Interviewer: What chemical problem does this site pose?

Designer: The target, an AB hydrolase-1 domain-containing protein from Actinomycetota, offers alanines, leucines and aromatic rings beside polar loops. A helical minibinder has to cover the greasy parts without stranding the polar groups. Every structure and binding effect here is a model's prediction, untested by experiment.

Interviewer: The target sequence is: MATFVLVPGGWKGSWSFEAVVPLLERAGHAVHALTLTGLRPDDDNATVATANLDTHAEDVLRLLDRAHLTNATLVGHSYGGMVTAAAADRAGGRISRLVQLDAYVPRDGESCWSSTNERFREVFAAGAAATGYAVRPPDGGDPRRRPHPLASFLQTIRLTGTLAQVPRREFIYCSGWEDRTPFAELRTRLQADPKWQVHDLPTGHDAMHEAPEAVAALLLGECIADASTLRRQACH

The starting binder, our current lead, is: MRETLREFKRQYREIKSRGYRVEDLNLSDDELEQLRELLEVFDEIFEEVLERDPDPENFELFLQSMLSLFDTYFRRR

The predicted pose of the binder on its target:
Amino acid sequence: MATFVLVPGGWKGSWSFEAVVPLLERAGHAVHALTLTGLRPDDDNATVATANLDTHAEDVLRLLDRAHLTNATLVGHSYGGMVTAAAADRAGGRISRLVQLDAYVPRDGESCWSSTNERFREVFAAGAAATGYAVRPPDGGDPRRRPHPLASFLQTIRLTGTLAQVPRREFIYCSGWEDRTPFAELRTRLQADPKWQVHDLPTGHDAMHEAPEAVAALLLGECIADASTLRRQACH
Amino acid sequence: MRETLREFKRQYREIKSRGYRVEDLNLSDDELEQLRELLEVFDEIFEEVLERDPDPENFELFLQSMLSLFDTYFRRR
């Protein structure tokens, strides 16, 4: 049995994992899908305005403390990769596996803003123009999306702790997002790094919605586990 | 309201032009560069916000957001 902690991307909440959660639970695992501070339906504007990357890392750390988790698998989607990296760096060995699902994998001193592409920097700036503290979601997405705390996209990460000690680090690249992805160069960097395992999914960015069974299989280490044809046969 | 926003713009530009007192903060060269990049991002984003003449409530929250973010560089060292 593993314990999964799922951290959503920009503008999203725990609902973004709603198709994946039951697949992991049916496989006998505990699952905690988070809605970050400033993205909860009842959060007031002051909460949104003051939420930053440290705030979101503390959401994860508080869960680890409250649930007494000592061997968690952190999964970050998109922006959520900044959060899982920050939390893992502060978790003191309580994270056994980090999975960055089409997500930022920052180096010390990077932010979501500095790591993303120019298209998304324009989205962040345009989305923040009305209030100065919250980024309105792009048009055309799930209506459950909420304005995202701008400060969380801008805060630079400080990595001085335990992130480098996490024994299993994995990156899932969504190749169907193509020219919109900020992650193509990151994928190349991580493929060259023996401390990272890289997987590809031929989906758009929102893989938890588009291919929840494939995402769950990667999280469960089934069928796409590499070295044995018998394991591949068992995935079906 | 407009006088408050104009005074904030003046103070923001003054703080930016003075910078943080780097000697007083004991920041490394890397930390200084990170702070400079953050200030450049603020300049790009918040010029658009300030041009839109935000509501007083949004203006206060904008200030709280700025102060909260800047605090991450000073208090956690």
């Amino acid at each position: 049995m593993a314990t999964f902690v799922l951290v959503p991307g920009g503008w999203k909440g725990s609902w973004s994992f709603e198709a994946v959660v039951p697949l992991l639970e049916r496989a006998g695992h505990a699952v905690h899908a988070l809605t970050l501070t400033g993205l909860r339906p009842d959060d007031d504007n002051a909460t949104v305005a003051t939420a930053n990357l440290d705030t979101h890392a503390e959401d994860v750390l508080r869960l680890l403390d409250r649930a007494h988790l000592t061997n968690a698998t952190l999964v970050g989607h998109s922006y959520g990769g900044m959060v899982t990296a920050a939390a893992a760096d502060r978790a003191g060995g309580r994270i056994s596996r980090l999975v960055q699902l089409d997500a930022y994998v920052p180096r010390d001193g990077e932010s979501c803003w500095s790591s993303t592409n120019e298209r998304f920097r324009e989205v962040f700036a345009a989305g923040a123009a009305a209030t100065g503290y919250a980024v309105r979601p792009p048009d055309g997405g799930d209506p459950r999306r909420r304005p995202h705390p701008l400060a969380s996209f801008l805060q630079t990460i400080r990595l001085t702790g335990t992130l480098a000690q996490v024994p299993r680090r994995e990156f899932i690249y969504c190749s169907g997002w193509e020219d919109r992805t900020p992650f193509a160069e990151l994928r190349t960097r991580l493929q060259a790094d023996p401390k990272w395992q890289v997987h590809d999914l031929p989906t758009g960015h929102d893989a938890m919605h588009e291919a929840p069974e494939a995402v769950a299989a990667l999280l469960l280490g089934e069928c796409i586990a590499d070295a044995s044809t018998l394991r591949r046969q068992a995935c079906h | 309201m407009r006088e408050t926003l104009r005074e904030f713009k003046r103070q923001y530009r003054e703080i930016k032009s003075r910078g943080y007192r780097v000697e007083d903060l004991n920041l490394s060269d890397d930390e200084l560069e990170q702070l400079r990049e953050l200030l450049e991002v603020f300049d790009e984003i918040f010029e658009e916000v300030l041009e839109r003449d935000p509501d007083p409530e949004n203006f206060e929250l904008f200030l709280q957001s700025m102060l909260s973010l800047f605090d991450t560089y000073f208090r956690r060292r």

What does swapping the binder's Glu31Gln/Ser65Leu/Thr72Ser do?

Designer: Glu31 forms a salt bridge with the target's Arg158, Ser65 hydrogen-bonds to its Ala49 backbone, and Thr72 meets its Gln155. The predicted loss is large, with no reliable placement of the binder. Leucine cannot make serine's side-chain bond, which may contribute.

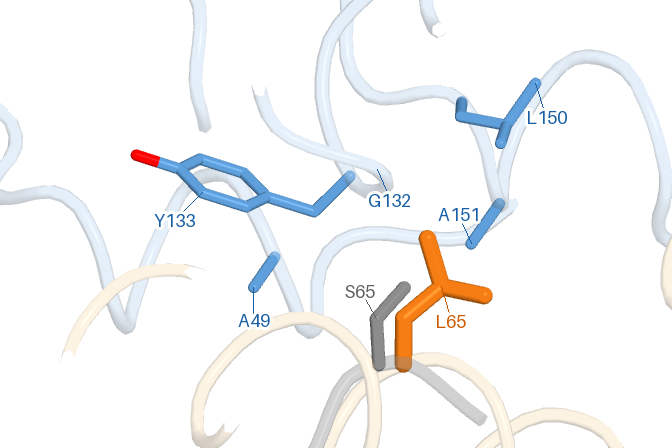
Ser65Leu near the target's Ala49 and Tyr133, with the old side chain gray, the new one orange and target residues blue. In every panel, a dashed line is a polar contact in that particular model; only those that persist from model to model count as bonds in the text.

Interviewer: And Phe46Gln/Glu48Ser/Leu61Val?

Designer: Leu61 rests against the target's Asn45, Ala46, Ala49 and Tyr133; Glu48 grazes the target and Phe46 has no steady partner. This gives a predicted loss. Ser48 meets the target's Ala129, but Val61 keeps only Tyr133, probably lacking the reach for the rest.

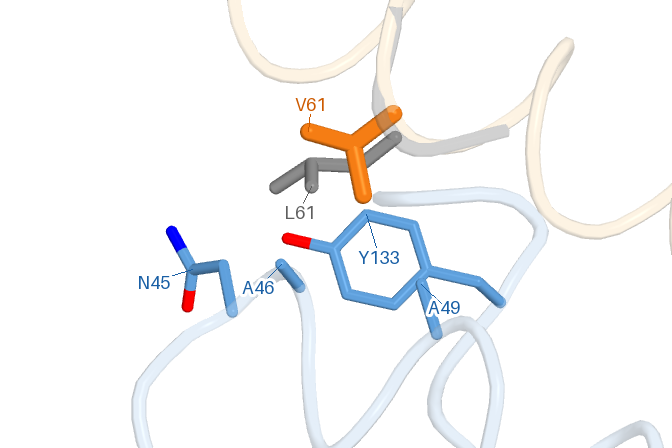
Leu61Val beside the target's Asn45, Ala46, Ala49 and Tyr133.

Interviewer: What about Phe42Val/Asn58Gln/Ser65Asn?

Designer: Phe42 covers the target's Leu154, while Asn58 and Ser65 hydrogen-bond to its Tyr133 and Ala49. A loss is predicted. Val42 loses contact, Gln58 bonds to the target's Ala130 backbone instead, and Asn65 touches Ala49 without bonding. Any of these could be responsible.

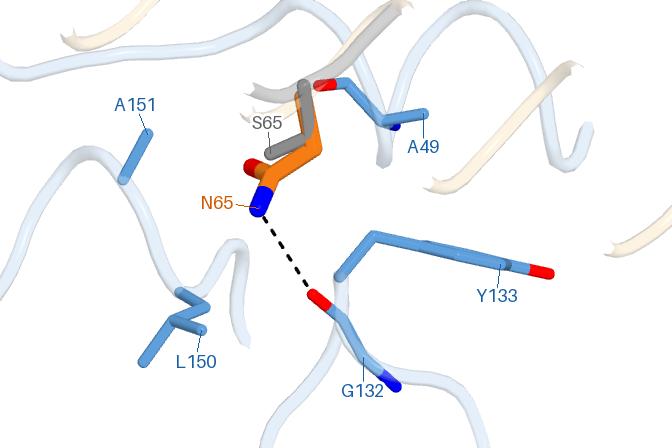
Ser65Asn near the target's Ala49 and Tyr133.

Interviewer: How does Phe42Tyr/Ile45Val/Tyr73Phe fare?

Designer: The old residues meet the target's Leu154, Leu150 and Thr156 respectively, the last through a hydrogen bond. Predicted binding hardly moves. Tyr42 keeps its contact, while Val45 pulls back and Phe73 loses the bond, so those two contacts seem dispensable here.

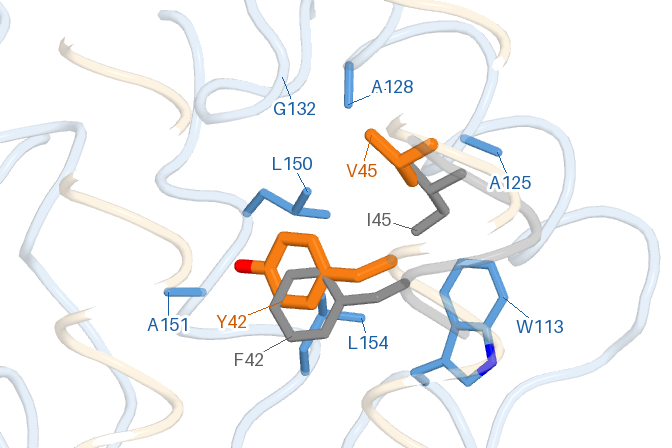
Ile45Val and Phe42Tyr near the target's Leu150 and Leu154.

Interviewer: And Glu31Asp/Val41Ile/Arg76Tyr?

Designer: Glu31 and Arg76 pair with the target's Arg158 and Asp54, and Val41 lies against its Trp113 and Leu154. The prediction is a draw. Asp31 and Ile41 keep their partners, and Tyr76 trades its salt bridge for contact with Arg158, perhaps an even exchange.

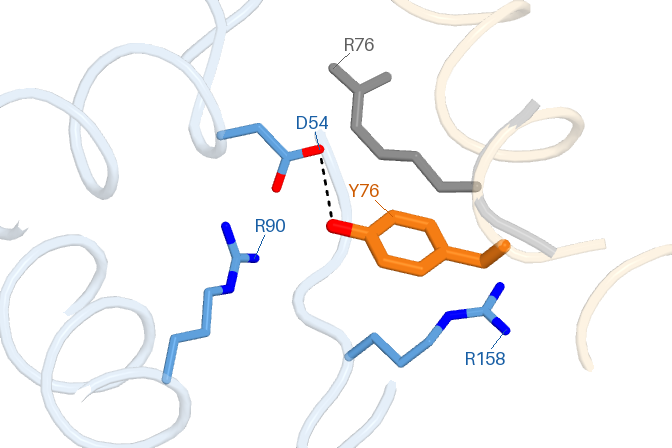
Arg76Tyr with the target's Asp54, Arg90 and Arg158.

Interviewer: What happens with Phe46Leu/Glu48Arg/Ser65Lys?

Designer: Phe46 makes no lasting contact, Glu48 brushes the target's Ala125 and Ala129, and Ser65 bonds to its Ala49. The result is a large predicted loss and an uncertain binding position. Long, charged side chains plausibly suit these alanine-rich surfaces poorly.

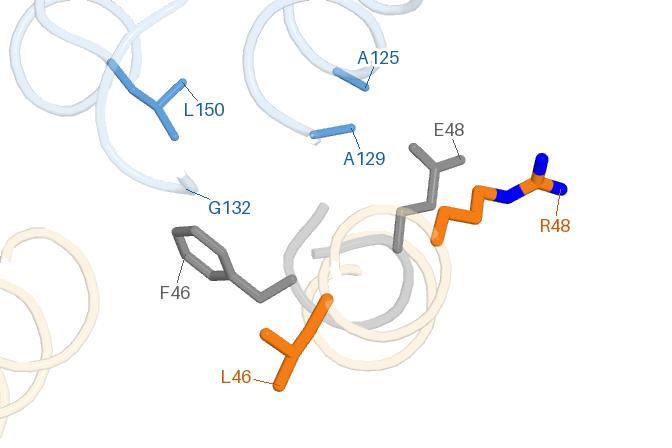
Glu48Arg and Phe46Leu laid onto the earlier design's pose, near the target's Ala125 and Ala129.

Interviewer: Take Phe42Leu/Asn58Ser/Tyr73His.

Designer: Phe42 touches the target's Leu154, and Asn58 and Tyr73 bond to its Tyr133 and Thr156. That brings a predicted loss. All three replacements only skim the surface, possibly because they are smaller, and the salt bridge from the binder's Glu31 also goes.

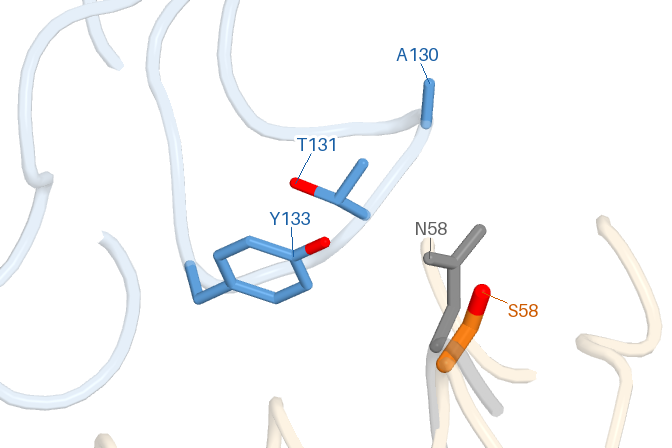
Asn58Ser beside the target's Ala130, Thr131 and Tyr133.

Interviewer: And Arg52Glu/Phe70Ser/Thr72Val?

Designer: Arg52 leans on the target's Ala129 and Thr72 on its Gln155, while Phe70 has no regular target partner. The model predicts a loss. Val72 keeps its contact, but Glu52 retreats. Removing Phe70's ring might also weaken the binder's own core.

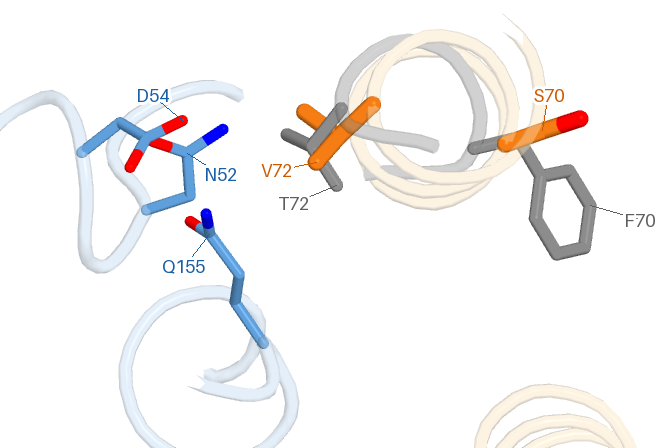
Thr72Val and Phe70Ser, with the target's Asn52, Asp54 and Gln155.

Interviewer: How about Tyr12Phe/Val41Ile/Thr72Val?

Designer: Tyr12 is outside the interface, Val41 meets the target's Trp113 and Leu154, and Thr72 meets its Gln155. No real change is predicted. These conservative swaps preserve the same contacts, which likely explains it.

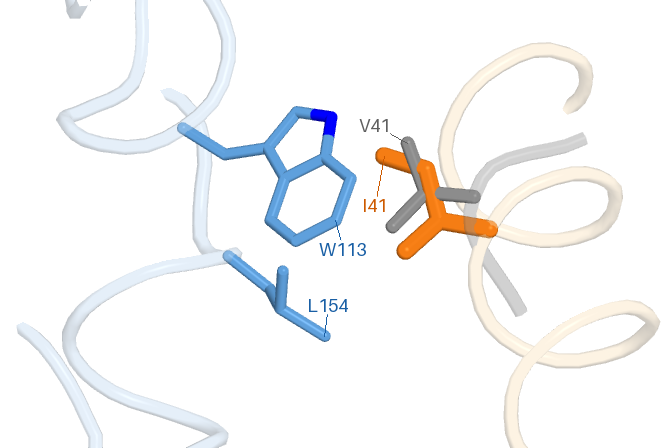
Val41Ile against the target's Trp113 and Leu154.

Interviewer: What of Val41Leu/Asn58Trp/Leu61Thr?

Designer: Val41 sits on the target's Trp113 and Leu154, while Asn58 and Leu61 both engage its Tyr133. A large predicted loss follows, without a dependable docked structure. Tryptophan may crowd that loop, and threonine may share valine's short reach at binder position 61.

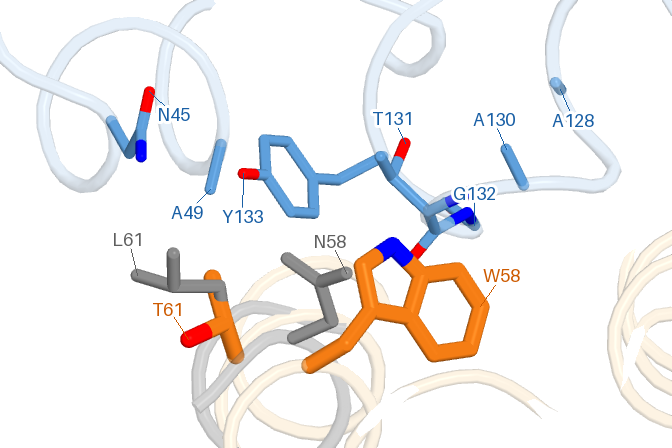
Asn58Trp and Leu61Thr laid onto the earlier design's pose, near the target's Ala49, Thr131 and Tyr133.

Interviewer: And Glu31Ala/Glu44Phe/Leu69Val?

Designer: Glu31 pairs with the target's Arg158, Glu44 has no stable contact, and Leu69 touches the target's Ala151, Leu154 and Gln155. Predicted binding stays level. Val69 keeps those partners and Phe44 reaches the target's Ala125. Ala31 gives up the salt bridge, which therefore looks nonessential.

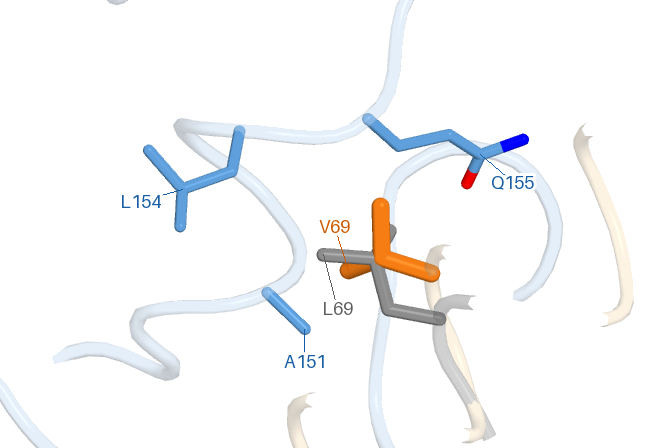
Leu69Val beside the target's Ala151, Leu154 and Gln155.

Interviewer: What does Glu31Asp/Leu38Ile/Val41Ile do?

Designer: Glu31 pairs with the target's Arg158, Leu38 grazes its Leu154, and Val41 contacts its Trp113 and Leu154. This is a large predicted gain, and the variant becomes the current lead. All three positions keep their partners, so contacts don't explain it. Asp31 and Ile41 earlier made no net difference alongside Arg76Tyr, which hints at Ile38, but that swap is never isolated.

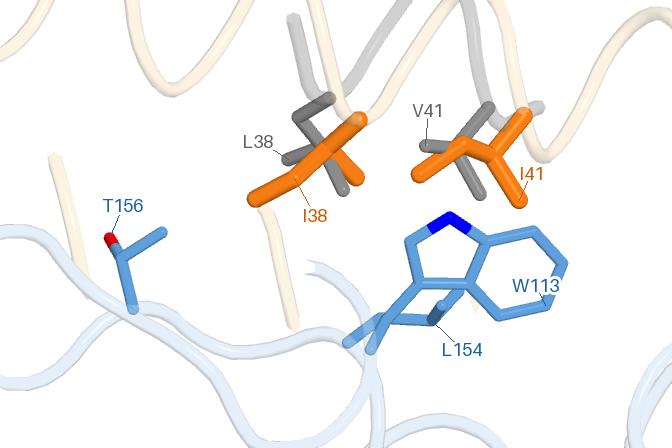
Val41Ile and Leu38Ile near the target's Trp113, Leu154 and Thr156.

Interviewer: On that lead, what about Phe46Leu/Glu48Leu/Thr72Val?

Designer: Phe46 still lacks a steady partner, Glu48 now rests on the target's Ala129, and Thr72 bonds to its Gln155. A gain is predicted, and all three swaps carry into the current lead. Val72 loses the bond, but Leu48 covers the target's Ala125 and Ala129, and the binder's Ile45 reaches Ala128. Nonpolar cover for those alanines is a plausible reason.

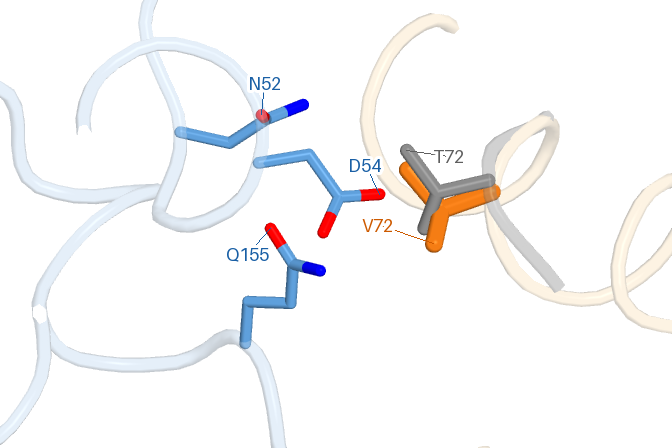
Thr72Val near the target's Asn52, Asp54 and Gln155.

Interviewer: And Asn58His/Phe62Ala/Ser65Phe?

Designer: Asn58 and Ser65 bond to the target's Tyr133 and Ala49, and Phe62 lies over its Gly132. It comes out as a predicted loss. Phe65 spreads onto the target's Leu150, Ala151 and Leu154, but Ala62 withdraws and His58 bonds to the Ala130 backbone instead. The extra contact apparently cannot replace the original fit.

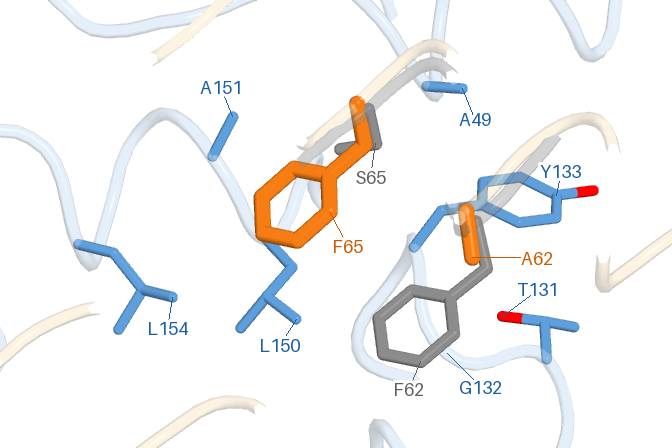
Ser65Phe and Phe62Ala near the target's Ala49, Gly132 and Leu150.

Interviewer: How does Phe42Tyr/Val49Ala/Gln64Leu compare?

Designer: In the current lead, only Val49 of these has a steady contact, with the target's Ala129. The predicted effect is neutral. Tyr42 reaches the target's Leu150 and Leu154 and Leu64 brushes its Thr50, while Ala49 recedes and the binder's Asn58 loses Tyr133. These changes may cancel.

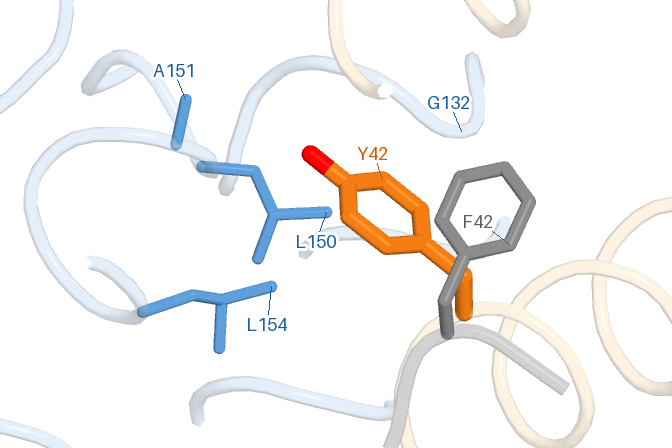
Phe42Tyr near the target's Leu150 and Leu154.

Interviewer: And Phe62Val/Ser65Thr/Arg76Lys?

Designer: Phe62 covers the target's Gly132, Ser65 bonds to its Ala49, and Arg76 now bonds to its Thr156 backbone and touches Arg158. Neither gain nor loss is predicted. Lys76 lets go and Asn58's bond lapses, but Val62 keeps its contact and Thr65 keeps the backbone bond, suggesting that a small hydroxyl side chain suffices there.

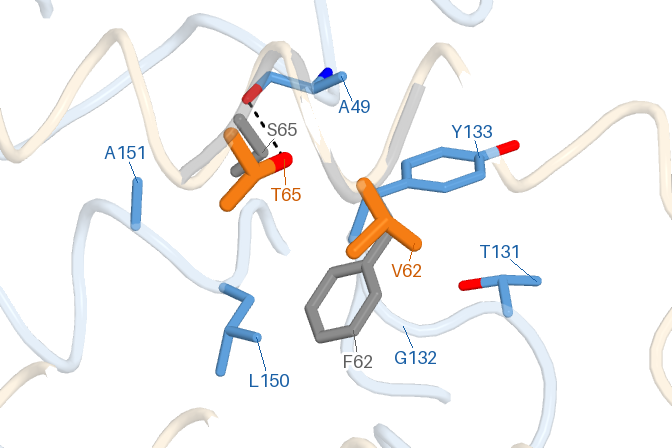
Ser65Thr and Phe62Val near the target's Ala49, Gly132 and Ala151.

Interviewer: Which design is best overall?

Designer: The one carrying Glu31Asp/Leu38Ile/Val41Ile/Phe46Leu/Glu48Leu/Thr72Val, a large predicted gain over the start with a confidently modelled interface.

Its sequence is: MRETLREFKRQYREIKSRGYRVEDLNLSDDDLEQLREILEIFDEILELVLERDPDPENFELFLQSMLSLFDVYFRRR

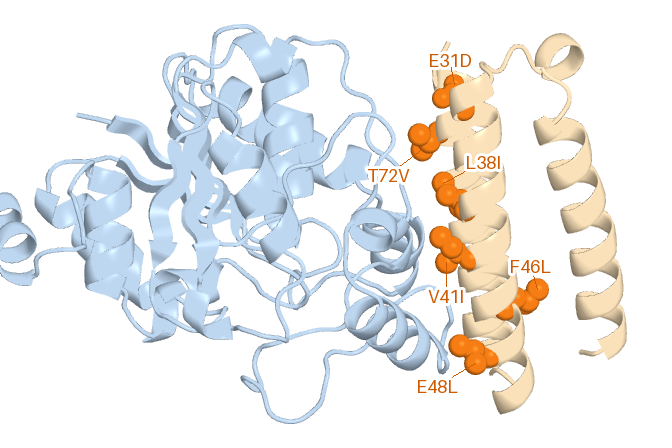
The whole final complex, with the target pale blue, the binder pale orange and side chains that differ from the start as orange spheres.

Interviewer: So what does this target want from a binder?

Designer: The predictions favor nonpolar side chains along the binder's second helix: Ile41 against the target's Trp113 and Leu154, Ile45 against its Trp113, Ala128 and Leu150, and Leu48 over its Ala125 and Ala129. Ile38 accompanies the largest gain, for unclear reasons.

On the third helix, they favor serine or threonine at 65 to bond with the target's Ala49 backbone, Leu61 to reach from its Asn45 to Tyr133, and Asn58 beside Tyr133, although that hydrogen bond can lapse without a net cost. The binder's Gln34, Tyr73 and Arg76 bond to the target's Thr156, though 73 and 76 tolerate some change, and neither starting salt bridge looks essential.

The predictions disfavor larger side chains at binder position 65, shorter ones at 61, replacing Asn58, and trading the ring at 42 for valine or leucine. Since the swaps always come in threes, each preference remains an inference.